Biochemist: The target is UDP-N-acetylmuramate-alanine ligase from Bacteroidales, possibly just one domain of it. Where does our nanobody sit?

Structural biologist: On a patch of helix, strand and loop. All the structures and binding outcomes here are computed, and none is measured.

Biochemist: Here is the target: MMNIETIESVYFVGAGGIGMSALVRYFLSKGKTVAGYDRTATPLTEELIAEGAQIHYEENVDLIPQACRNKKSTLVVLTPAVPEDHAELTYFRSNGFEIQKRAQVLGTITHSSKALCVQVHTERPPLRAWLRIYCISRM

And the starting nanobody, numbered sequentially rather than by an antibody scheme: QVQLQESGGGLVEAGGSLRLSCLGSGLTVSTPWMGWFRQAPGKEREFVASIRERGGTTNYADSVKGRFTISRDNAKNTVYLQMSSLKPEDTAVYYCAGYDSYYRRVWGQGTQVTVSS

Structure prediction before any mutation:
Amino acid sequence: MMNIETIESVYFVGAGGIGMSALVRYFLSKGKTVAGYDRTATPLTEELIAEGAQIHYEENVDLIPQACRNKKSTLVVLTPAVPEDHAELTYFRSNGFEIQKRAQVLGTITHSSKALCVQVHTERPPLRAWLRIYCISRM
Amino acid sequence: QVQLQESGGGLVEAGGSLRLSCLGSGLTVSTPWMGWFRQAPGKEREFVASIRERGGTTNYADSVKGRFTISRDNAKNTVYLQMSSLKPEDTAVYYCAGYDSYYRRVWGQGTQVTVSS
Repeated sequence: MMNIETIESVYFVGAGGIGMSALVRYFLSKGKTVAGYDRTATPLTEELIAEGAQIHYEENVDLIPQACRNKKSTLVVLTPAVPEDHAELTYFRSNGFEIQKRAQVLGTITHSSKALCVQVHTERPPLRAWLRIYCISRM
Repeated sequence: QVQLQESGGGLVEAGGSLRLSCLGSGLTVSTPWMGWFRQAPGKEREFVASIRERGGTTNYADSVKGRFTISRDNAKNTVYLQMSSLKPEDTAVYYCAGYDSYYRRVWGQGTQVTVSS
């Protein structure tokens, strides 16, 4: 399992959900390269692009940024809604990338930061989500 | 090899103004996205402002809308953050961010902005 410190890039196969947007923002805040695919442009995905994420809306392996093609430093995050035969997912699986679902990613964040929990916050309007990390480092 | 260097930080009284600059060096190709983040003591780094599409599209965090203006001079390969009506809660290290030619995230070293009450 990858450690947050060794991750340089995070690639989202399905970037557009409210819970996924919190993870996108977290990794952007940690200085990571963040890119992804989503089926549909939405106000949420456009906000993430404005914040520095590199999201494209066409299923196309050629659109995966060069920075996300090193399996030793790239974490792939998968949403359950993505079809099993998605071309980009197939690329990452066949090339041996570390692929995690949202709950696994939250576990990775918790483990790496010695946190008690990671909480997703949402705020109306504009709709926003971010992670709040509760650490036990005082202990 | 892209490198980013911030300047223009300092100490300012509440209500005052500062202009931050971010100079890109080592670039032969303009990045399509550049932005500013900030990190206050004990907090995570947060998005402040971005500019893309060669300066045609700007975005701001709600906490700075109407007070901060991002701009870029493509000829000088420089991005600016004009900060006005500064508040003590704007106190932070401000980081410039962009991408290299391989679309990897790059950061500057940061510049301290301190707003006294």

What does Y99L, in CDR3, do?

Structural biologist: It is predicted to bind much worse. The tyrosine hydrogen-bonds to the backbone of target G52 and rests against Q54, while leucine only grazes them. The pose shifts, and binder Y102 and R105 lose contacts too, suggesting that the tyrosine steadies the loop. The start remains the running best.

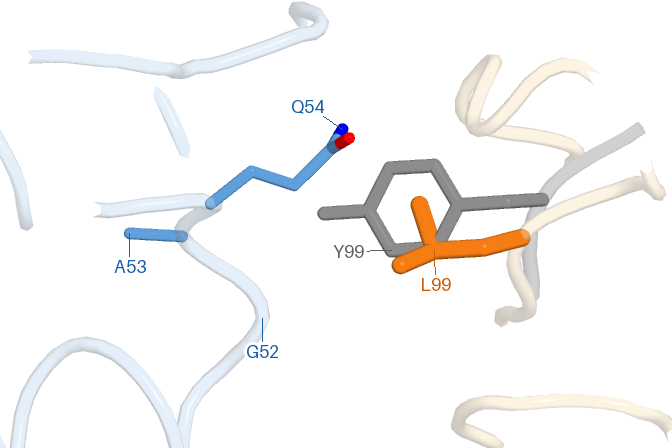
Y99L beside target G52, A53 and Q54, with the old side chain gray, the new one orange and target residues blue. Only one of the repeated predictions is pictured each time, with dashes for its possible hydrogen bonds; only those that persist from model to model count as bonds in the text.

Biochemist: And R104D, in the same loop?

Structural biologist: The predicted effect is strongly negative, so it is dropped. Arginine lies against target A67, and the aspartate variant has no reliable placement. That modest contact hardly explains such a loss.

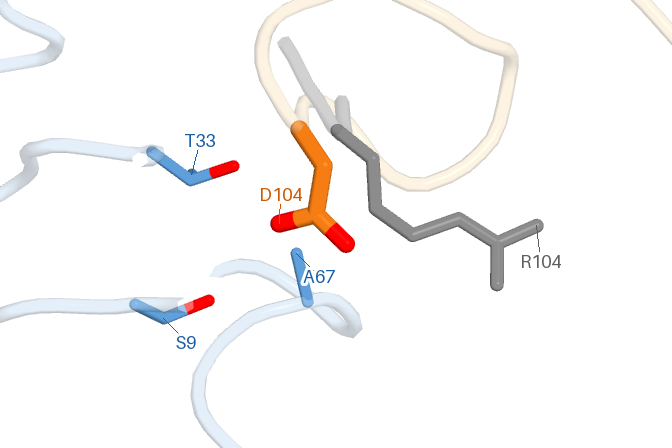
R104D laid onto the earlier pose, near target S9, T33 and A67.

Biochemist: What about R52M, in CDR2?

Structural biologist: It ranks far worse, and we keep arginine. Binder R52 forms a salt bridge with target E46. Methionine is long but uncharged, and no convincing pose emerges, so the charge pair probably matters.

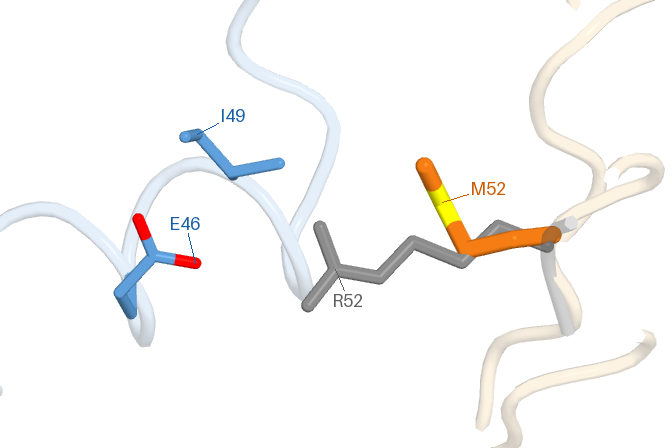
R52M with target E46 and I49.

Biochemist: How does R105N, in CDR3, fare?

Structural biologist: It is predicted to bind much better and becomes the running best. Both residues hydrogen-bond to target T33 through their own backbone. Asparagine gives up arginine's bond to the target G52 backbone but nestles against T33, and binder Y103 gains contact with target P65. A shorter side chain may let the loop settle more comfortably.

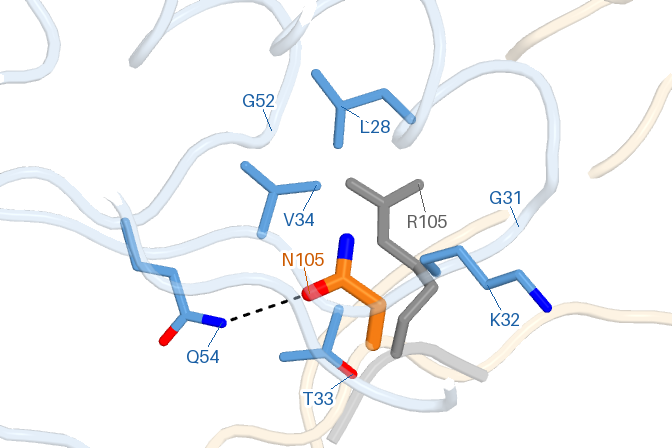
R105N among target residues including T33, G52 and Q54.

Biochemist: From there, what happens with Y103D?

Structural biologist: It ranks far below the running best and is discarded. Tyrosine touches target P65, and its backbone bonds to Q54. With aspartate the nanobody docks differently, forming salt bridges to target R25 and R128, a hydrogen bond to S21 and contact with L44. The charge may favor that other arrangement, but new salt bridges don't guarantee a better design.

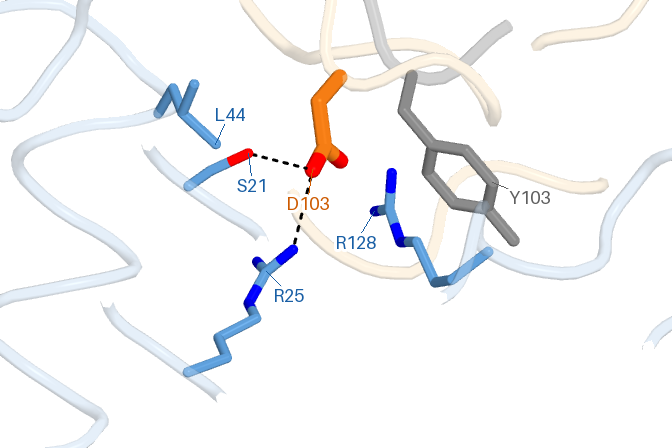
Y103D with the old binder laid onto the new pose, near target S21, R25, L44 and R128.

Biochemist: Suppose we combine S50L and N59I, around CDR2?

Structural biologist: The pair is predicted to bind far worse and isn't kept. Binder S50 hydrogen-bonds to the backbone of target A50, and binder N59 leans on that same alanine. The variant finds no dependable pose. Neither hydrophobic side chain can supply a hydrogen bond, but this round can't divide the blame.

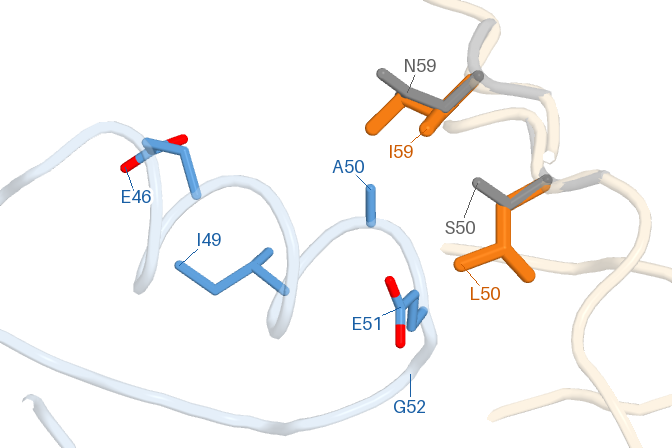
S50L and N59I laid onto the earlier pose, near target I49, A50 and E51.

Biochemist: And N59L alone?

Structural biologist: Its predicted effect is heavily negative, so asparagine stays. Leucine touches target E51 as well as A50, but binder F47 loses contact with A50, and binder W33 and W107 lose hydrogen bonds to the backbones of target I49 and G31. A greasier residue here seems to unseat the rest of the interface.

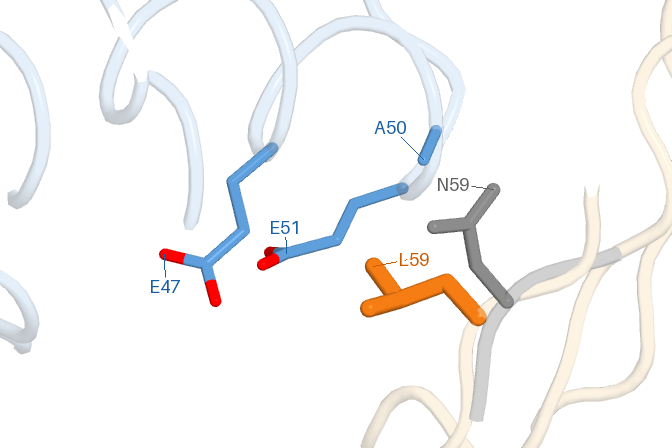
N59L beside target E47, A50 and E51.

Biochemist: What does R104Y do?

Structural biologist: It ranks much worse and is set aside. In the running best, arginine only brushes target T33 and A67, yet the tyrosine variant can't be placed with confidence. The contacts don't account for this.

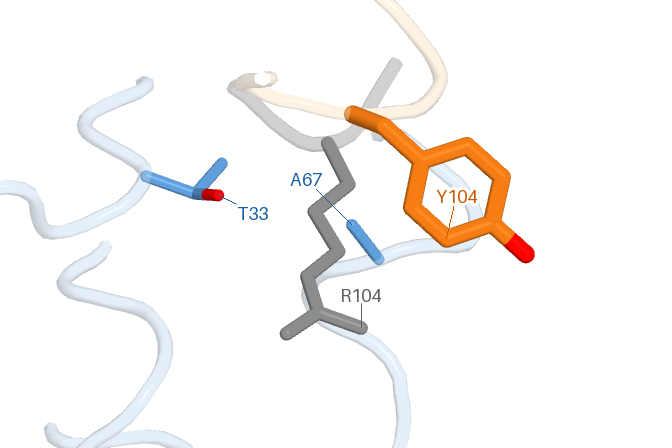
R104Y laid onto the earlier pose, near target T33 and A67.

Biochemist: How about Y99S with Y102K?

Structural biologist: Together they are predicted to bind much worse, and neither is kept. Serine holds no lasting contact where Y99 engaged target G52 and Q54. Y102 lay against target Q66 and made a backbone-to-backbone hydrogen bond with A67, whereas lysine scarcely reaches either. Either substitution could be responsible.

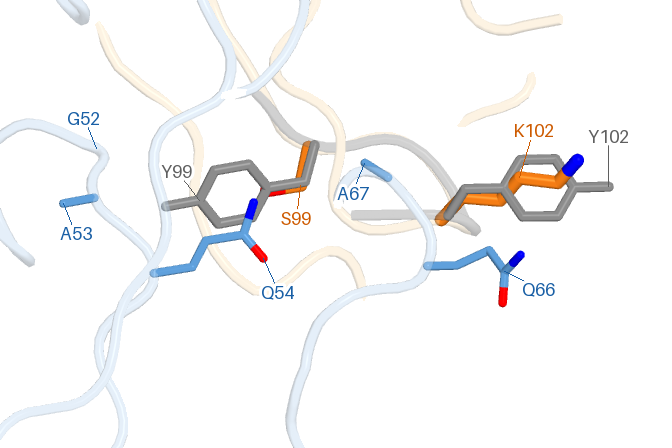
Y99S and Y102K with target G52, Q54, Q66 and A67.

Biochemist: And Y102N by itself?

Structural biologist: The predicted effect is about neutral, so the running best stands. Asparagine preserves both the contact with target Q66 and the backbone bond with A67. The aromatic ring appears dispensable here.

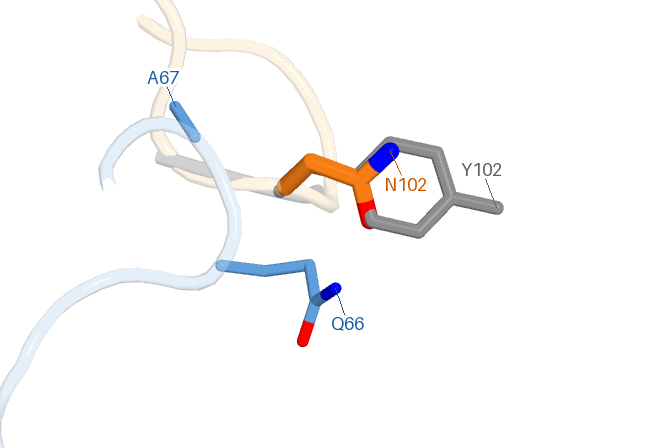
Y102N next to target Q66 and A67.

Biochemist: What if we swap neighbors, with R104N and N105R?

Structural biologist: The swap ranks far worse and is dropped. No credible pose remains to show position 104's light contacts or position 105's hold on target T33. It both removes R104 and undoes the earlier gain at 105, so both could contribute.

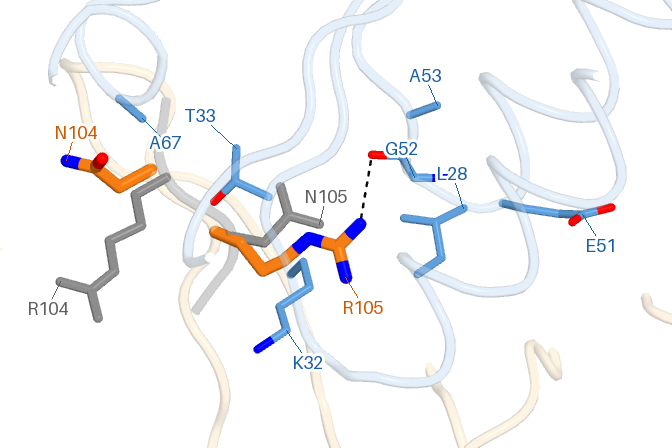
R104N and N105R near target residues including T33, G52 and A67.

Biochemist: What comes of Y99N with R104Y?

Structural biologist: A large negative effect is predicted, so we move on without them. Y104 now rests on target A67, but N99 loses the bond to target G52 and hardly meets Q54. Binder W33 also loses its bond to target I49, and binder R45 its contact with S29. Both positions have suffered from single substitutions, so I can't single one out.

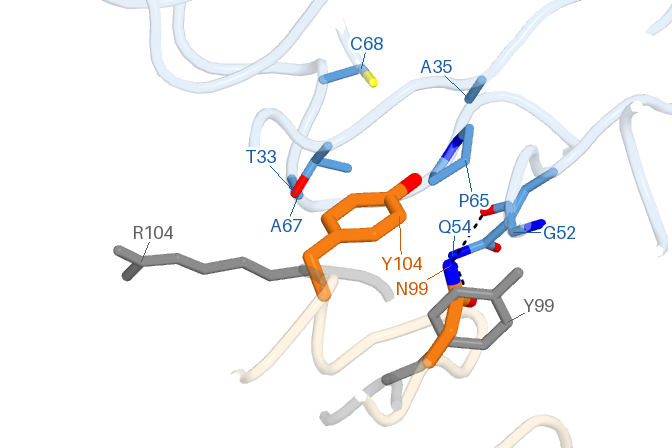
Y99N and R104Y with target residues including G52, Q54 and A67.

Biochemist: And Y103N with N105S?

Structural biologist: This pair is predicted to bind better and becomes the running best. N103 retains the backbone bond to target Q54 and the contact with P65, and adds a side-chain hydrogen bond to Q54. S105 keeps the backbone bond to target T33, though it no longer nestles against it. The added bond is a plausible cause, but neither substitution is tested alone.

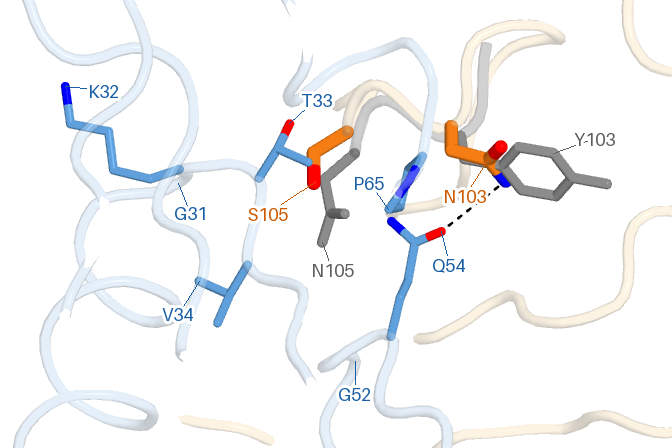
Y103N and N105S near target residues including T33, Q54 and P65.

Biochemist: On that design, what does S50G do?

Structural biologist: It ranks worse, so serine stays. Glycine has no hydroxyl to bond to the backbone of target A50 and makes only faint contact. Binder W33 also loses its bond to target I49, so serine may help position its neighbor.

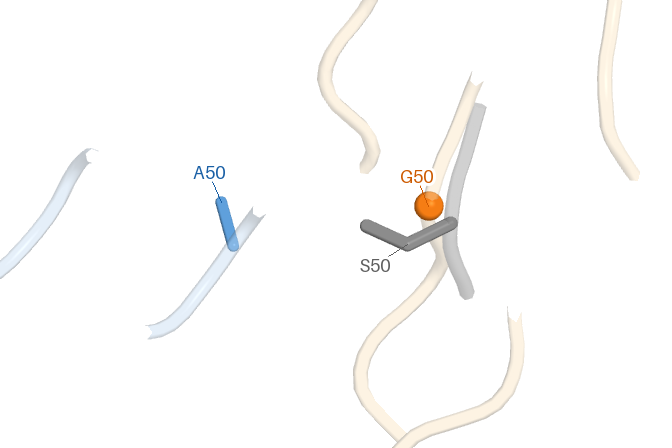
S50G beside target A50.

Biochemist: And S50F with R104N?

Structural biologist: They are predicted to bind far worse and aren't kept. Serine's bond to target A50 and arginine's contact with A67 give way to an uncertain pose. Phenylalanine may crowd the site, but losing R104 could be enough.

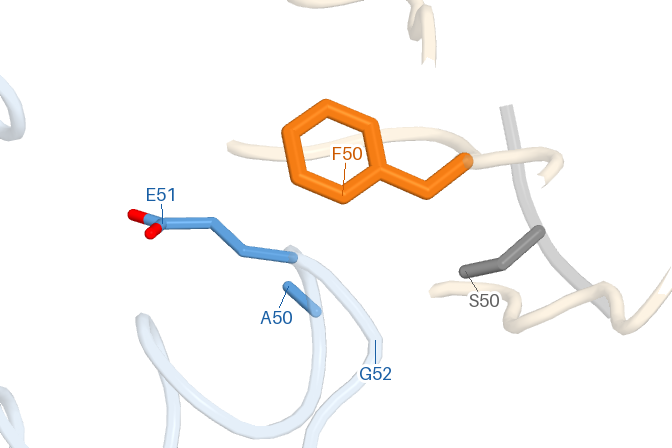
S50F with target A50, E51 and G52.

Biochemist: Which design comes out best overall?

Structural biologist: The one carrying Y103N and R105S relative to the start. It is predicted to bind far better, with a confidently modelled interface.

Its sequence is: QVQLQESGGGLVEAGGSLRLSCLGSGLTVSTPWMGWFRQAPGKEREFVASIRERGGTTNYADSVKGRFTISRDNAKNTVYLQMSSLKPEDTAVYYCAGYDSYNRSVWGQGTQVTVSS

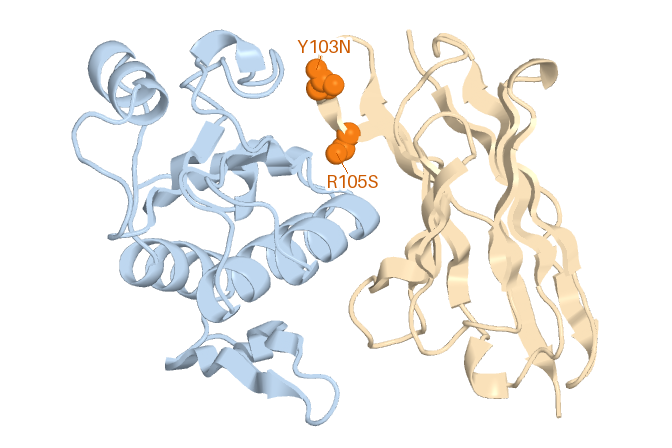
The final complex, with the target pale blue, the binder pale orange and side chains that differ from the start as orange spheres.

Biochemist: So what does this target want from a binder?

Structural biologist: The predictions favor hydrogen bonds to its exposed backbone: tyrosine at binder position 99 for target G52, and a small hydroxyl at binder position 50 for target A50. They also favor arginine at binder 52, facing target E46, and asparagine at binder 59. Binder W33, F47 and W107, and the salt bridge from binder E44 to target K30, contribute in the model but are never varied.

In CDR3, they favor short, neutral, polar residues at 103 and 105, beside target Q54 and T33. Position 102 accepts tyrosine or asparagine, while 104 does best as arginine, for reasons its contacts leave unclear. They disfavor acids at 103 or 104, arginine at 105, smaller replacements for Y99, and bulky hydrophobic side chains at binder 50 or 59.